How does a small protein hold on to a surface that is greasy in one place, charged in another and almost bare in a third? The target, a bacterial DinB-like domain-containing protein, poses that problem. Its site has a hydrophobic patch of methionine, leucine, phenylalanine and tryptophan, a scatter of arginines with a glutamate, and a run of glycines that offers little except backbone. A binder must put each kind of side chain opposite the right neighbor. Nothing here has been tested for binding at the bench: structures and outcomes alike are computed.

The target's sequence is: MNNQMILTLITNGKDGLVGTFNAVPDDKLNWKPLDNGRTALDLFSEAAQTTKMVAEMSQSRGETKPSRELFGQMKTEREAWTKQIALDAMQTNFAALSAAIESLSEEELSQTVTLAMGGGMTLPLAGWIMMSYRTYVSRFAQINYIQTLYGDFDSH

The starting design, a 92-residue minibinder, is: MSRADRAIEELEDIYRRLKENPDDPAAKEALYDEFDRIMASAVETFDREELREFADQFTRSPELRELLRLAFPNPDFYFFFYQYLYFHYYHH

A model of the two together, with the target as the first chain:
């Protein structure tokens, strides 16, 4: 596992997500496709918060670990976020994640980290870092679909 | 009844109890702790065939899929949970 390859992939994912989010008009940021649907702002804000969580895990070499309580706190926090707050958070958090990844050796990336949540879910640290990439791609896809629902069929 | 079947019945009971207590945070936390213990025991003690049968039930049961969505409010952990189960099956 190579930290530069990881950084390349997650940077590409982050840039794509930021780009598509910036294509959402202000009056559509909080638009819900259905009553129980998620908004573009909520999806992007969650990705920015996930970036911070993974950065802290990476900085601590796996000693800092998320709990279910953390996800509740994250949800409450982002309910108050504006577009600019979310964009600033992503910029700050991704810079921290990038720096953490650059500081990690292949040996550190290969060491396992176990979360009590889910009954001891275990991955190499690199695997937990790559969850950021999964987040960026999945939230990109969800925001793109929201765009089609309000009539925006352009590639972003 | 197999150990996998028993564990699935316990998880289905957790789901029903979560639905019965939607506004009680302490009750929900206790049920999530119970979910974690069942999963830890399954991963630690089940053989390869039991893990496959157990994991397959999450694909077949809408209630178990909804339980995972409730237990992992961040979708990334929900999808990782499936990968985690099949990783143990594949390398077991």
């Amino acid at each position: 596992m190579n930290n530069q390859m990881i950084l390349t992939l997650i940077t590409n994912g982050k840039d794509g997500l930021v780009g598509t989010f910036n294509a959402v008009p202000d009056d559509k940021l909080n638009w819900k496709p259905l009553d129980n649907g998620r908004t573009a702002l909520d999806l992007f804000s969650e990705a920015a918060q996930t970036t911070k969580m993974v950065a802290e895990m990476s900085q601590s070499r796996g000693e800092t670990k998320p709990s279910r309580e953390l996800f509740g706190q994250m949800k409450t926090e982002r309910e108050a976020w504006t577009k600019q707050i979310a964009l600033d958070a992503m910029q700050t958090n991704f810079a921290a994640l990038s720096a953490a990844i650059e500081s990690l050796s292949e040996e550190e990336l290969s060491q396992t980290v176990t979360l009590a949540m889910g009954g001891g879910m275990t991955l190499p640290l690199a695997g937990w870092i790559m969850m950021s990439y999964r987040t960026y791609v999945s939230r990109f896809a969800q925001i793109n679909y929201i765009q089609t629902l309000y009539g925006d069929f352009d590639s972003h | 009844m197999s150990r996998a079947d028993r564990a699935i019945e316990e998880l289905e009971d957790i789901y029903r109890r979560l639905k019965e207590n939607p506004d009680d945070p302490a009750a929900k936390e206790a049920l999530y702790d119970e979910f974690d213990r069942i999963m830890a025991s399954a991963v630690e003690t089940f053989d390869r065939e039991e893990l496959r049968e157990f994991a397959d039930q999450f694909t077949r049961s809408p209630e178990l899929r909804e339980l995972l969505r409730l237990a992992f409010p961040n979708p990334d952990f929900y999808f990782f949970f499936y990968q985690y189960l099949y990783f143990h099956y594949y390398h077991h």

In the starting model, the binder's Phe77, on helix 5, lies in the greasy patch among target Met53, Phe71, Leu115, Met117, Trp128 and Met131. Asp36, on helix 2, forms a salt bridge with target Arg68, and Asp76, on helix 5, forms one with target Arg139. The loop from Phe72 to Asn74 joins helices 4 and 5 and also meets the target. Each trial below changes the parent, meaning the best design so far.

## Trial 1: positions 71, 72 and 77

What happens if the end of helix 4, the loop and helix 5 change together, through A71L, F72N and F77W? The trio is computed to be strongly unfavorable, and the parent stays. In the parent, Phe77 fills the greasy patch, Phe72 lies against target Met117, Gly118 and Met121, and the backbone of Ala71 hydrogen-bonds to target Arg68. With the replacements, the model settles on no reliable placement, so no new contacts can be read. One possible reason is that polar Asn72 suits the methionines poorly, but the three changes cannot be separated.

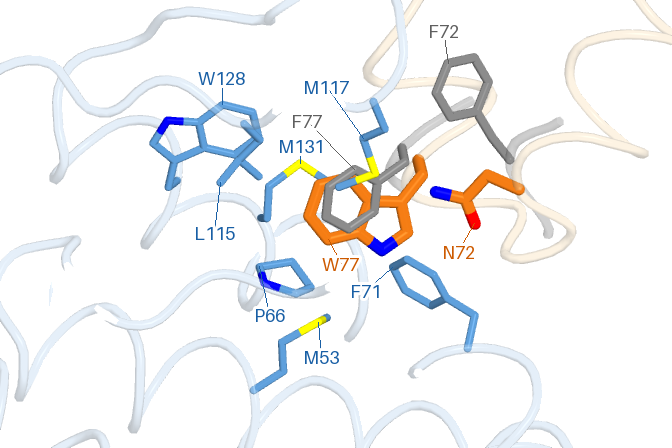
F77W and F72N on the binder, old side chains in gray and new ones in orange, with target residues including Phe71, Met117 and Trp128 in blue. Each close-up shows one of several predicted models, with close polar atoms joined by dashes; some don't hold up in repeat predictions, and the text doesn't count them.

## Trial 2: positions 74, 80 and 81

Can the loop take a greasy residue while helix 5 takes more polar ones, through N74L, F80K and F81Y? The modelled interface deteriorates, and the parent is kept. Phe80 rests on target Met121, Leu123 and Trp128; Lys80 keeps only Met121 and adds Met131. Leu74 gives up Asn74's hydrogen bond to target Thr50, while Tyr81 gains one to the backbone of Gly118. Nearby, Asp76 loses its backbone hydrogen bond to Arg134. A likely cost is the charge of Lys80 among hydrophobic side chains, though the blame may be shared.

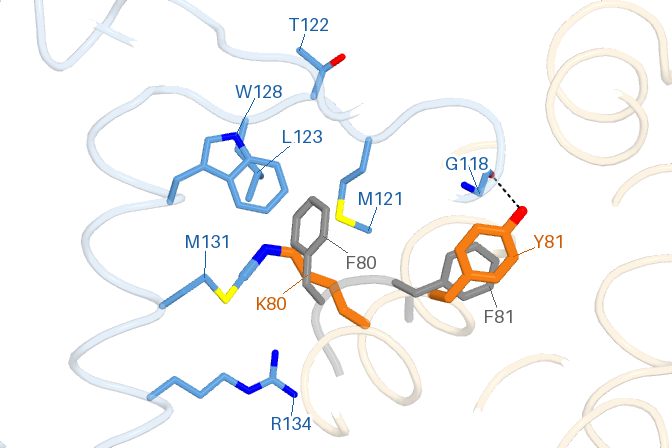
F80K and F81Y on the binder, near target Gly118, Met121, Trp128 and Met131.

## Trial 3: positions 80 and 83

What if helix 5 carries a much smaller residue at 80 and an acid at 83, through F80A and Q83D? This pair is computed to be favorable, and both replacements carry forward into a new parent. Ala80 keeps contact with target Trp128 but loses Met121 and Leu123. Asp83 exchanges Gln83's hydrogen bond to target Arg134 for a salt bridge, and also touches Leu123. Farther along the helix, Phe87 now reaches Pro124. The opposite charges of Asp83 and Arg134 may more than repay the trimmed ring, but the trial does not isolate either change.

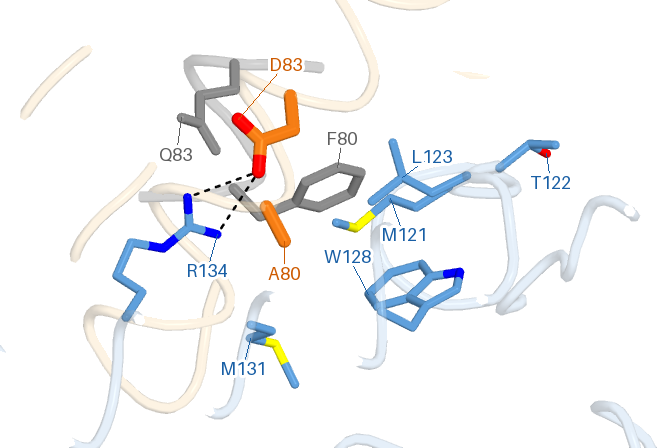
F80A and Q83D on the binder, near target Leu123, Trp128 and Arg134.

## Trial 4: positions 19, 81 and 87

Does the parent gain from K19E on helix 1 with F81Y and F87S on helix 5? The combination is computed to be unfavorable, so none of it is kept. Position 19 has no steady contact with the target before or after. Tyr81 adds a hydrogen bond to the backbone of target Gly118 and sits more firmly on Gly118 and Met121 than Phe81 did. Ser87, however, loses Phe87's contacts with Thr112 and Pro124. Serine is probably too small and polar to replace that ring, and the gain at 81 does not rescue the set.

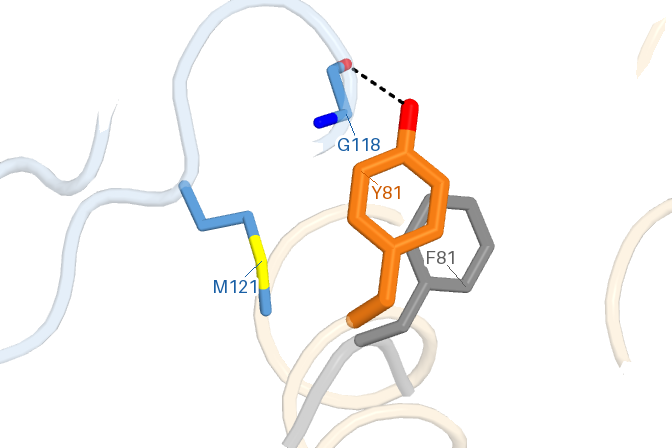
F81Y on the binder, near target Gly118 and Met121.

## Trial 5: positions 35, 72 and 73

How does the parent respond to F35L on helix 2 with F72Y and P73I in the loop? The modelled interface deteriorates sharply, and the parent stands. Before the change, Phe35 only grazes target Arg68 and Gly118, Phe72 covers Met117, Gly118 and Met121, and Pro73 lies on target Phe71. Afterwards the predicted placement is too uncertain to read, so the contacts cannot say which replacement does the harm.

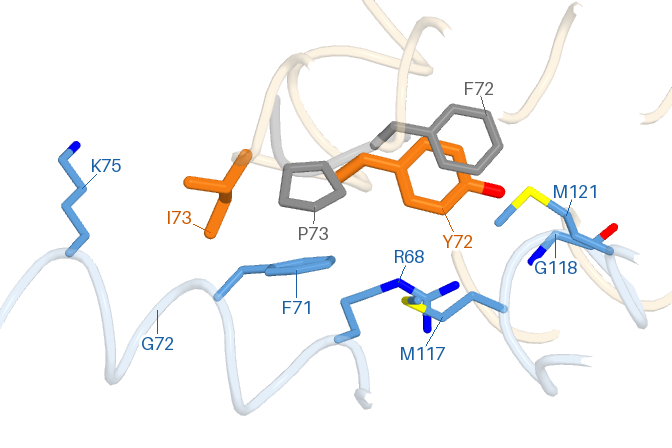
F72Y and P73I on the binder, near target Arg68, Phe71, Met117 and Met121.

## Trial 6: positions 72, 81 and 87

Can F72Y work alongside two leucines on helix 5, F81L and F87L? Together they are computed to be strongly unfavorable, and the parent is unchanged. Tyr72 keeps all of Phe72's contacts, with target Met117, Gly118 and Met121. Leu81 sits on Met121, where Phe81 had only a light touch. Leu87 loses Thr112 and Pro124 and merely brushes Leu123. The smaller, non-aromatic side chain at 87 may contribute, but that loss alone hardly explains so large a drop.

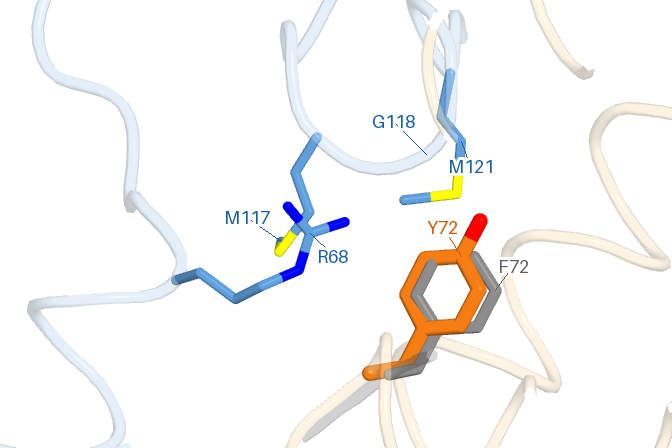
F72Y on the binder, near target Arg68, Met117, Gly118 and Met121.

## Trial 7: positions 35, 77 and 84

Will flexible, greasy side chains serve in place of aromatic ones, through F35L, F77M and Y84L? The answer is computed to be unfavorable, and the parent remains. Met77 keeps target Phe71, Leu115 and Trp128 but loses Met53, Pro66, Met117 and Met131. Leu84 lacks the hydroxyl that let Tyr84 hydrogen-bond to the backbone of Gly120, and Leu35 has no steady contact. The lost coverage at 77 is a plausible cause, since methionine has no broad ring, but all three positions changed.

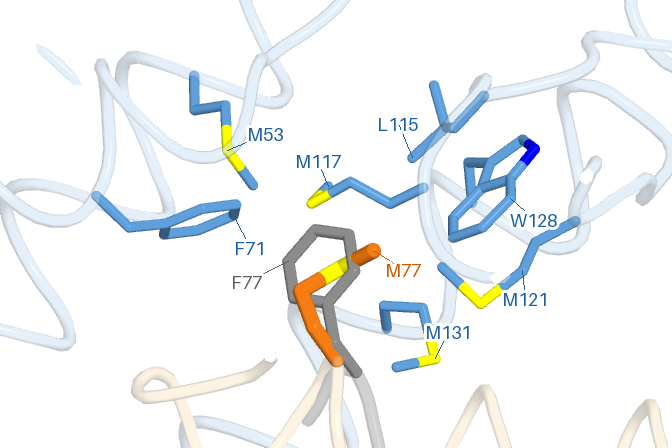
F77M on the binder, near target Met53, Phe71, Met117 and Trp128.

## Trial 8: positions 72 and 76

What follows from F72Q in the loop and D76R at the start of helix 5? The modelled interface deteriorates sharply, and neither replacement is adopted. In the parent, Asp76 forms a salt bridge with target Arg139 and a hydrogen bond with Thr135, while Phe72 lies on Met117, Gly118 and Met121. The new model gives no dependable placement. Arginine at 76 would bring positive charge toward a positive partner, a probable penalty, although F72Q may add its own.

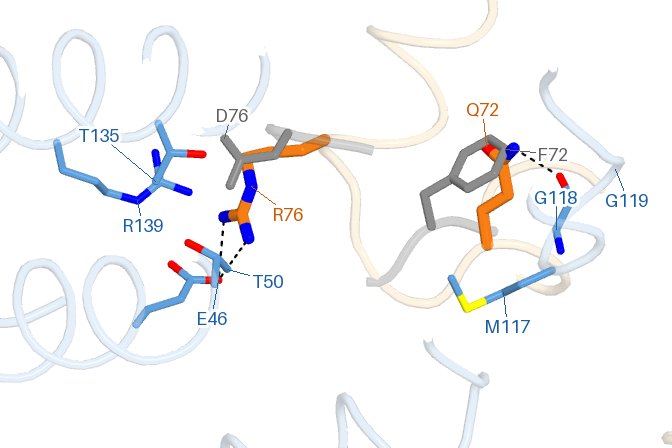
D76R and F72Q on the binder, near target Met117, Thr135 and Arg139.

## Trial 9: positions 72 and 76

What if position 76 keeps its charge but grows longer, as D76E, while the loop takes F72V? This pair, too, is computed to be strongly unfavorable, and the parent holds. Glu76 keeps the salt bridge to target Arg139 and the hydrogen bond to Thr135, and adds one to Ser138. Val72 keeps Met117 but loses Gly118 and Met121. Valine's smaller size, with no ring, could account for part of the fall; the acid's contacts look intact.

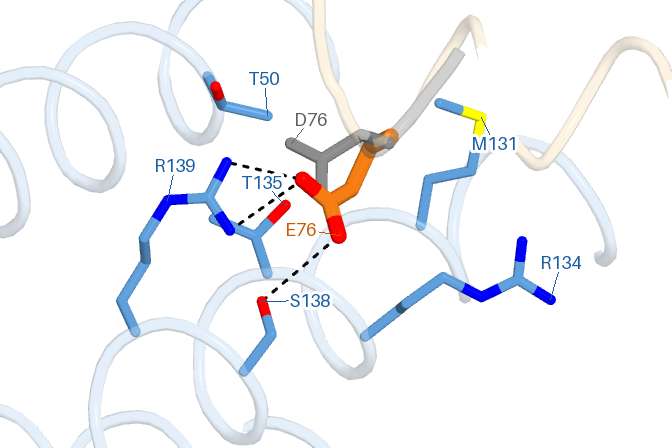
D76E on the binder, near target Arg134, Thr135, Ser138 and Arg139.

## Trial 10: positions 35 and 74

Is there room for a hydroxyl on helix 2 and a charge in the loop, through F35Y and N74D? The modelled interface deteriorates, and the parent is retained. Tyr35 grazes target Arg68 and Gly118 just as Phe35 did. Asp74 settles on target Phe71 but comes close to Glu46, and Tyr84 loses its hydrogen bond to the backbone of Gly120. Two negative charges near each other probably count against N74D.

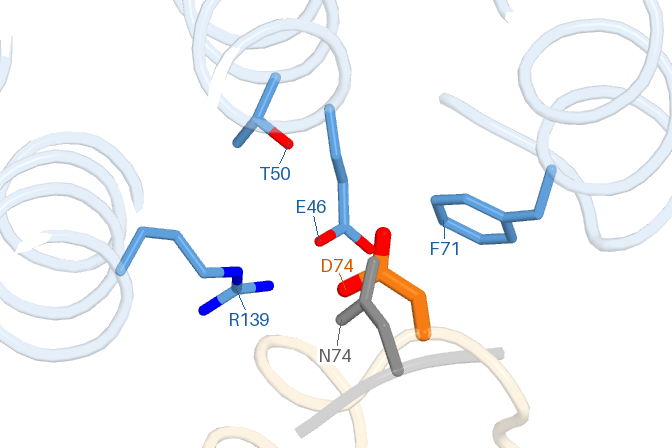
N74D on the binder, near target Glu46, Phe71 and Arg139.

## Trial 11: positions 43 and 77

What do V43K on helix 2 and F77Y in the greasy patch do together? They are computed to be favorable, and both enter the new parent. Lys43 gains hydrogen bonds to target Thr122 and to the backbone of Gly120, where Val43 had no steady contact. Tyr77 touches the same target residues as Phe77, from Met53 to Met131. Tyr84 loses its own hydrogen bond to Gly120. The polar reach of Lys43 is the clearest gain, though the share owed to F77Y is unknown.

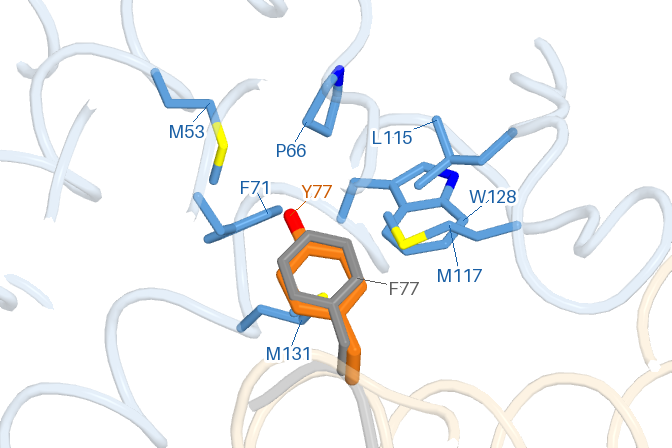
F77Y on the binder, near target Met53, Phe71, Leu115 and Trp128.

## Trial 12: positions 74, 87 and 88

How does the new parent take N74D in the loop with F87S and H88F near the end of helix 5? The modelled interface deteriorates sharply, and all three are dropped. Asp74 again lies near target Glu46, Ser87 loses Phe87's contacts with Leu123 and Pro124, and Phe88 loses the hydrogen bond His88 made to the backbone of Thr122. Tyr84 gains one to the backbone of Gly119. Lost contact at the helix end probably matters, but the shares cannot be divided.

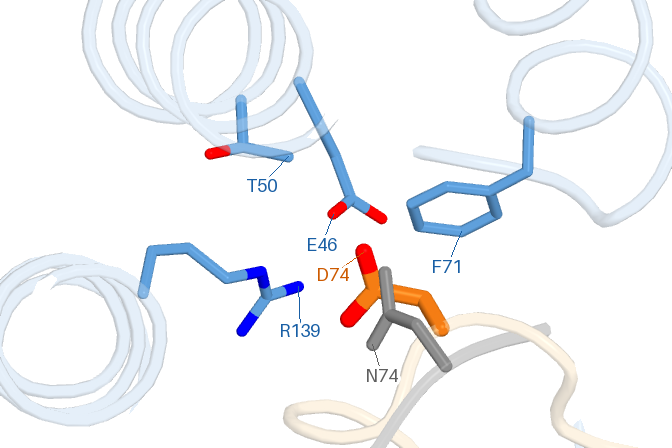
N74D on the binder, with target Glu46, Thr50, Phe71 and Arg139.

## Trial 13: positions 36 and 74

Can helix 2 give up a charge while the loop gains one, through D36N and N74R? The exchange is computed to be strongly unfavorable, and the parent keeps its place. Asp36 had bridged to target Arg68, hydrogen-bonded to the backbone of Gly118 and touched Met117; Asn74 had only light contacts. The new placement cannot be trusted. Neutral Asn36 cannot form a salt bridge, which is a likely cost, but the effect of N74R is not separated.

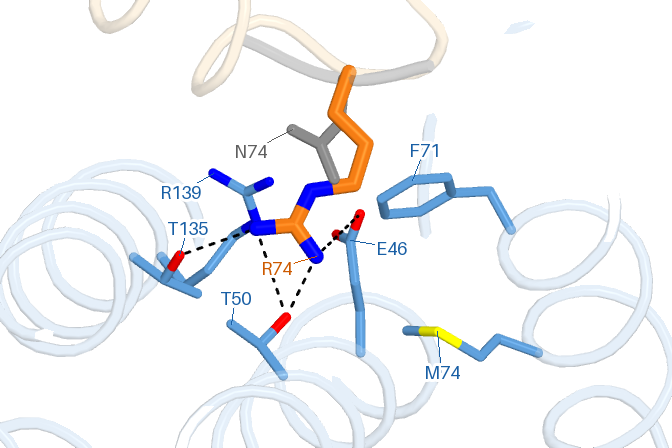
N74R on the binder, near target Glu46, Phe71 and Arg139.

## Trial 14: positions 40 and 75

What do two added positive charges do, A40R on helix 2 and P75K at the start of helix 5? The modelled interface deteriorates sharply, and the parent persists. Arg40 still rests on target Gly119, as Ala40 did. Lys75 shifts a light touch from Arg139 to Gln142, Asn74 gains a hydrogen bond to Glu46, and Lys43 loses its bond to Thr122. These modest changes do not explain the size of the drop.

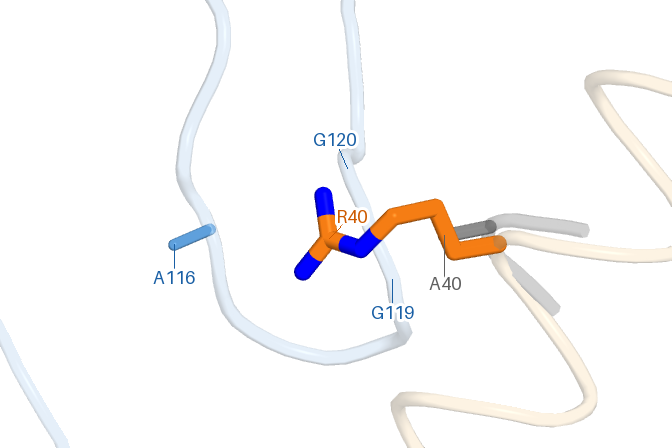
A40R on the binder, near target Ala116, Gly119 and Gly120.

## Trial 15: positions 15, 32 and 51

What do Y15H on helix 1, Y32L on helix 2 and L51F on helix 3 do to the parent? The set is computed to be favorable, and all three carry forward. Positions 15 and 51 have no steady contact with the target before or after. Leu32 stays against target Arg68, as Tyr32 did, and Phe87 regains contact with Thr112. The contacts offer no clear reason for the improvement.

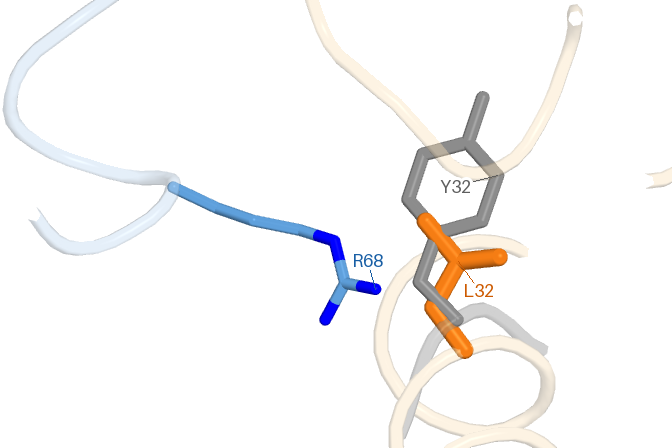
Y32L on the binder, beside target Arg68.

## The design that stands

The overall best is the parent left by Trial 15. It carries F80A, Q83D, V43K, F77Y, Y15H, Y32L and L51F, and is predicted to be far better than the starting design.

Its sequence is: MSRADRAIEELEDIHRRLKENPDDPAAKEALLDEFDRIMASAKETFDREEFREFADQFTRSPELRELLRLAFPNPDYYFAFYDYLYFHYYHH

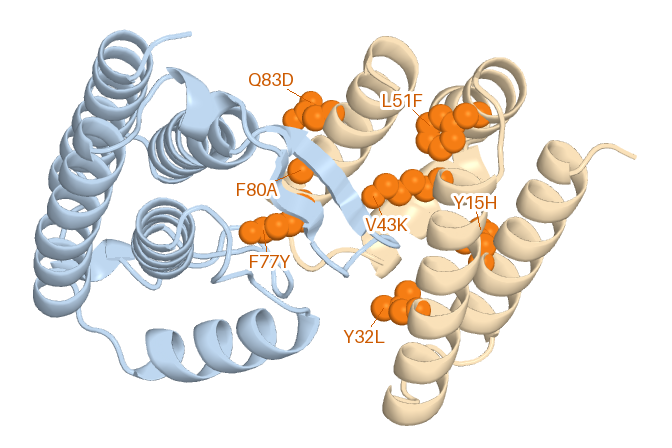
The whole final complex, target in pale blue and binder in pale orange, with side chains that differ from the start as orange spheres.

## What this target wants from a binder

The predictions favor a broad aromatic at 77, in the patch formed by target Met53, Phe71, Leu115, Met117, Trp128 and Met131. Phe and Tyr both serve there; Trp and Met appear only in sets that fare worse. They also favor keeping Phe72 on Met117 and Met121, and Phe87 near Thr112, Leu123 and Pro124. Every set that changes either one loses, though always with other replacements present.

Around the patch, the predictions favor acids facing arginines: Asp36 to Arg68, Asp76 to Arg139 and Asp83 to Arg134. Lys43 suits the polar edge at Gly120 and Thr122. At 80, small Ala is accepted beside Trp128, while Lys appears in a losing set. Asn74 is best left alone, since Leu, Asp and Arg there all come in losing sets; an acid also sits close to Glu46.

The things to avoid are reversed charges beside the arginines, small or polar stand-ins for the key aromatics, and added bulk or charge at 40 and 75, where the reason remains unclear. A new hydrogen bond is no guarantee either: F81Y gains one and still belongs to two losing sets.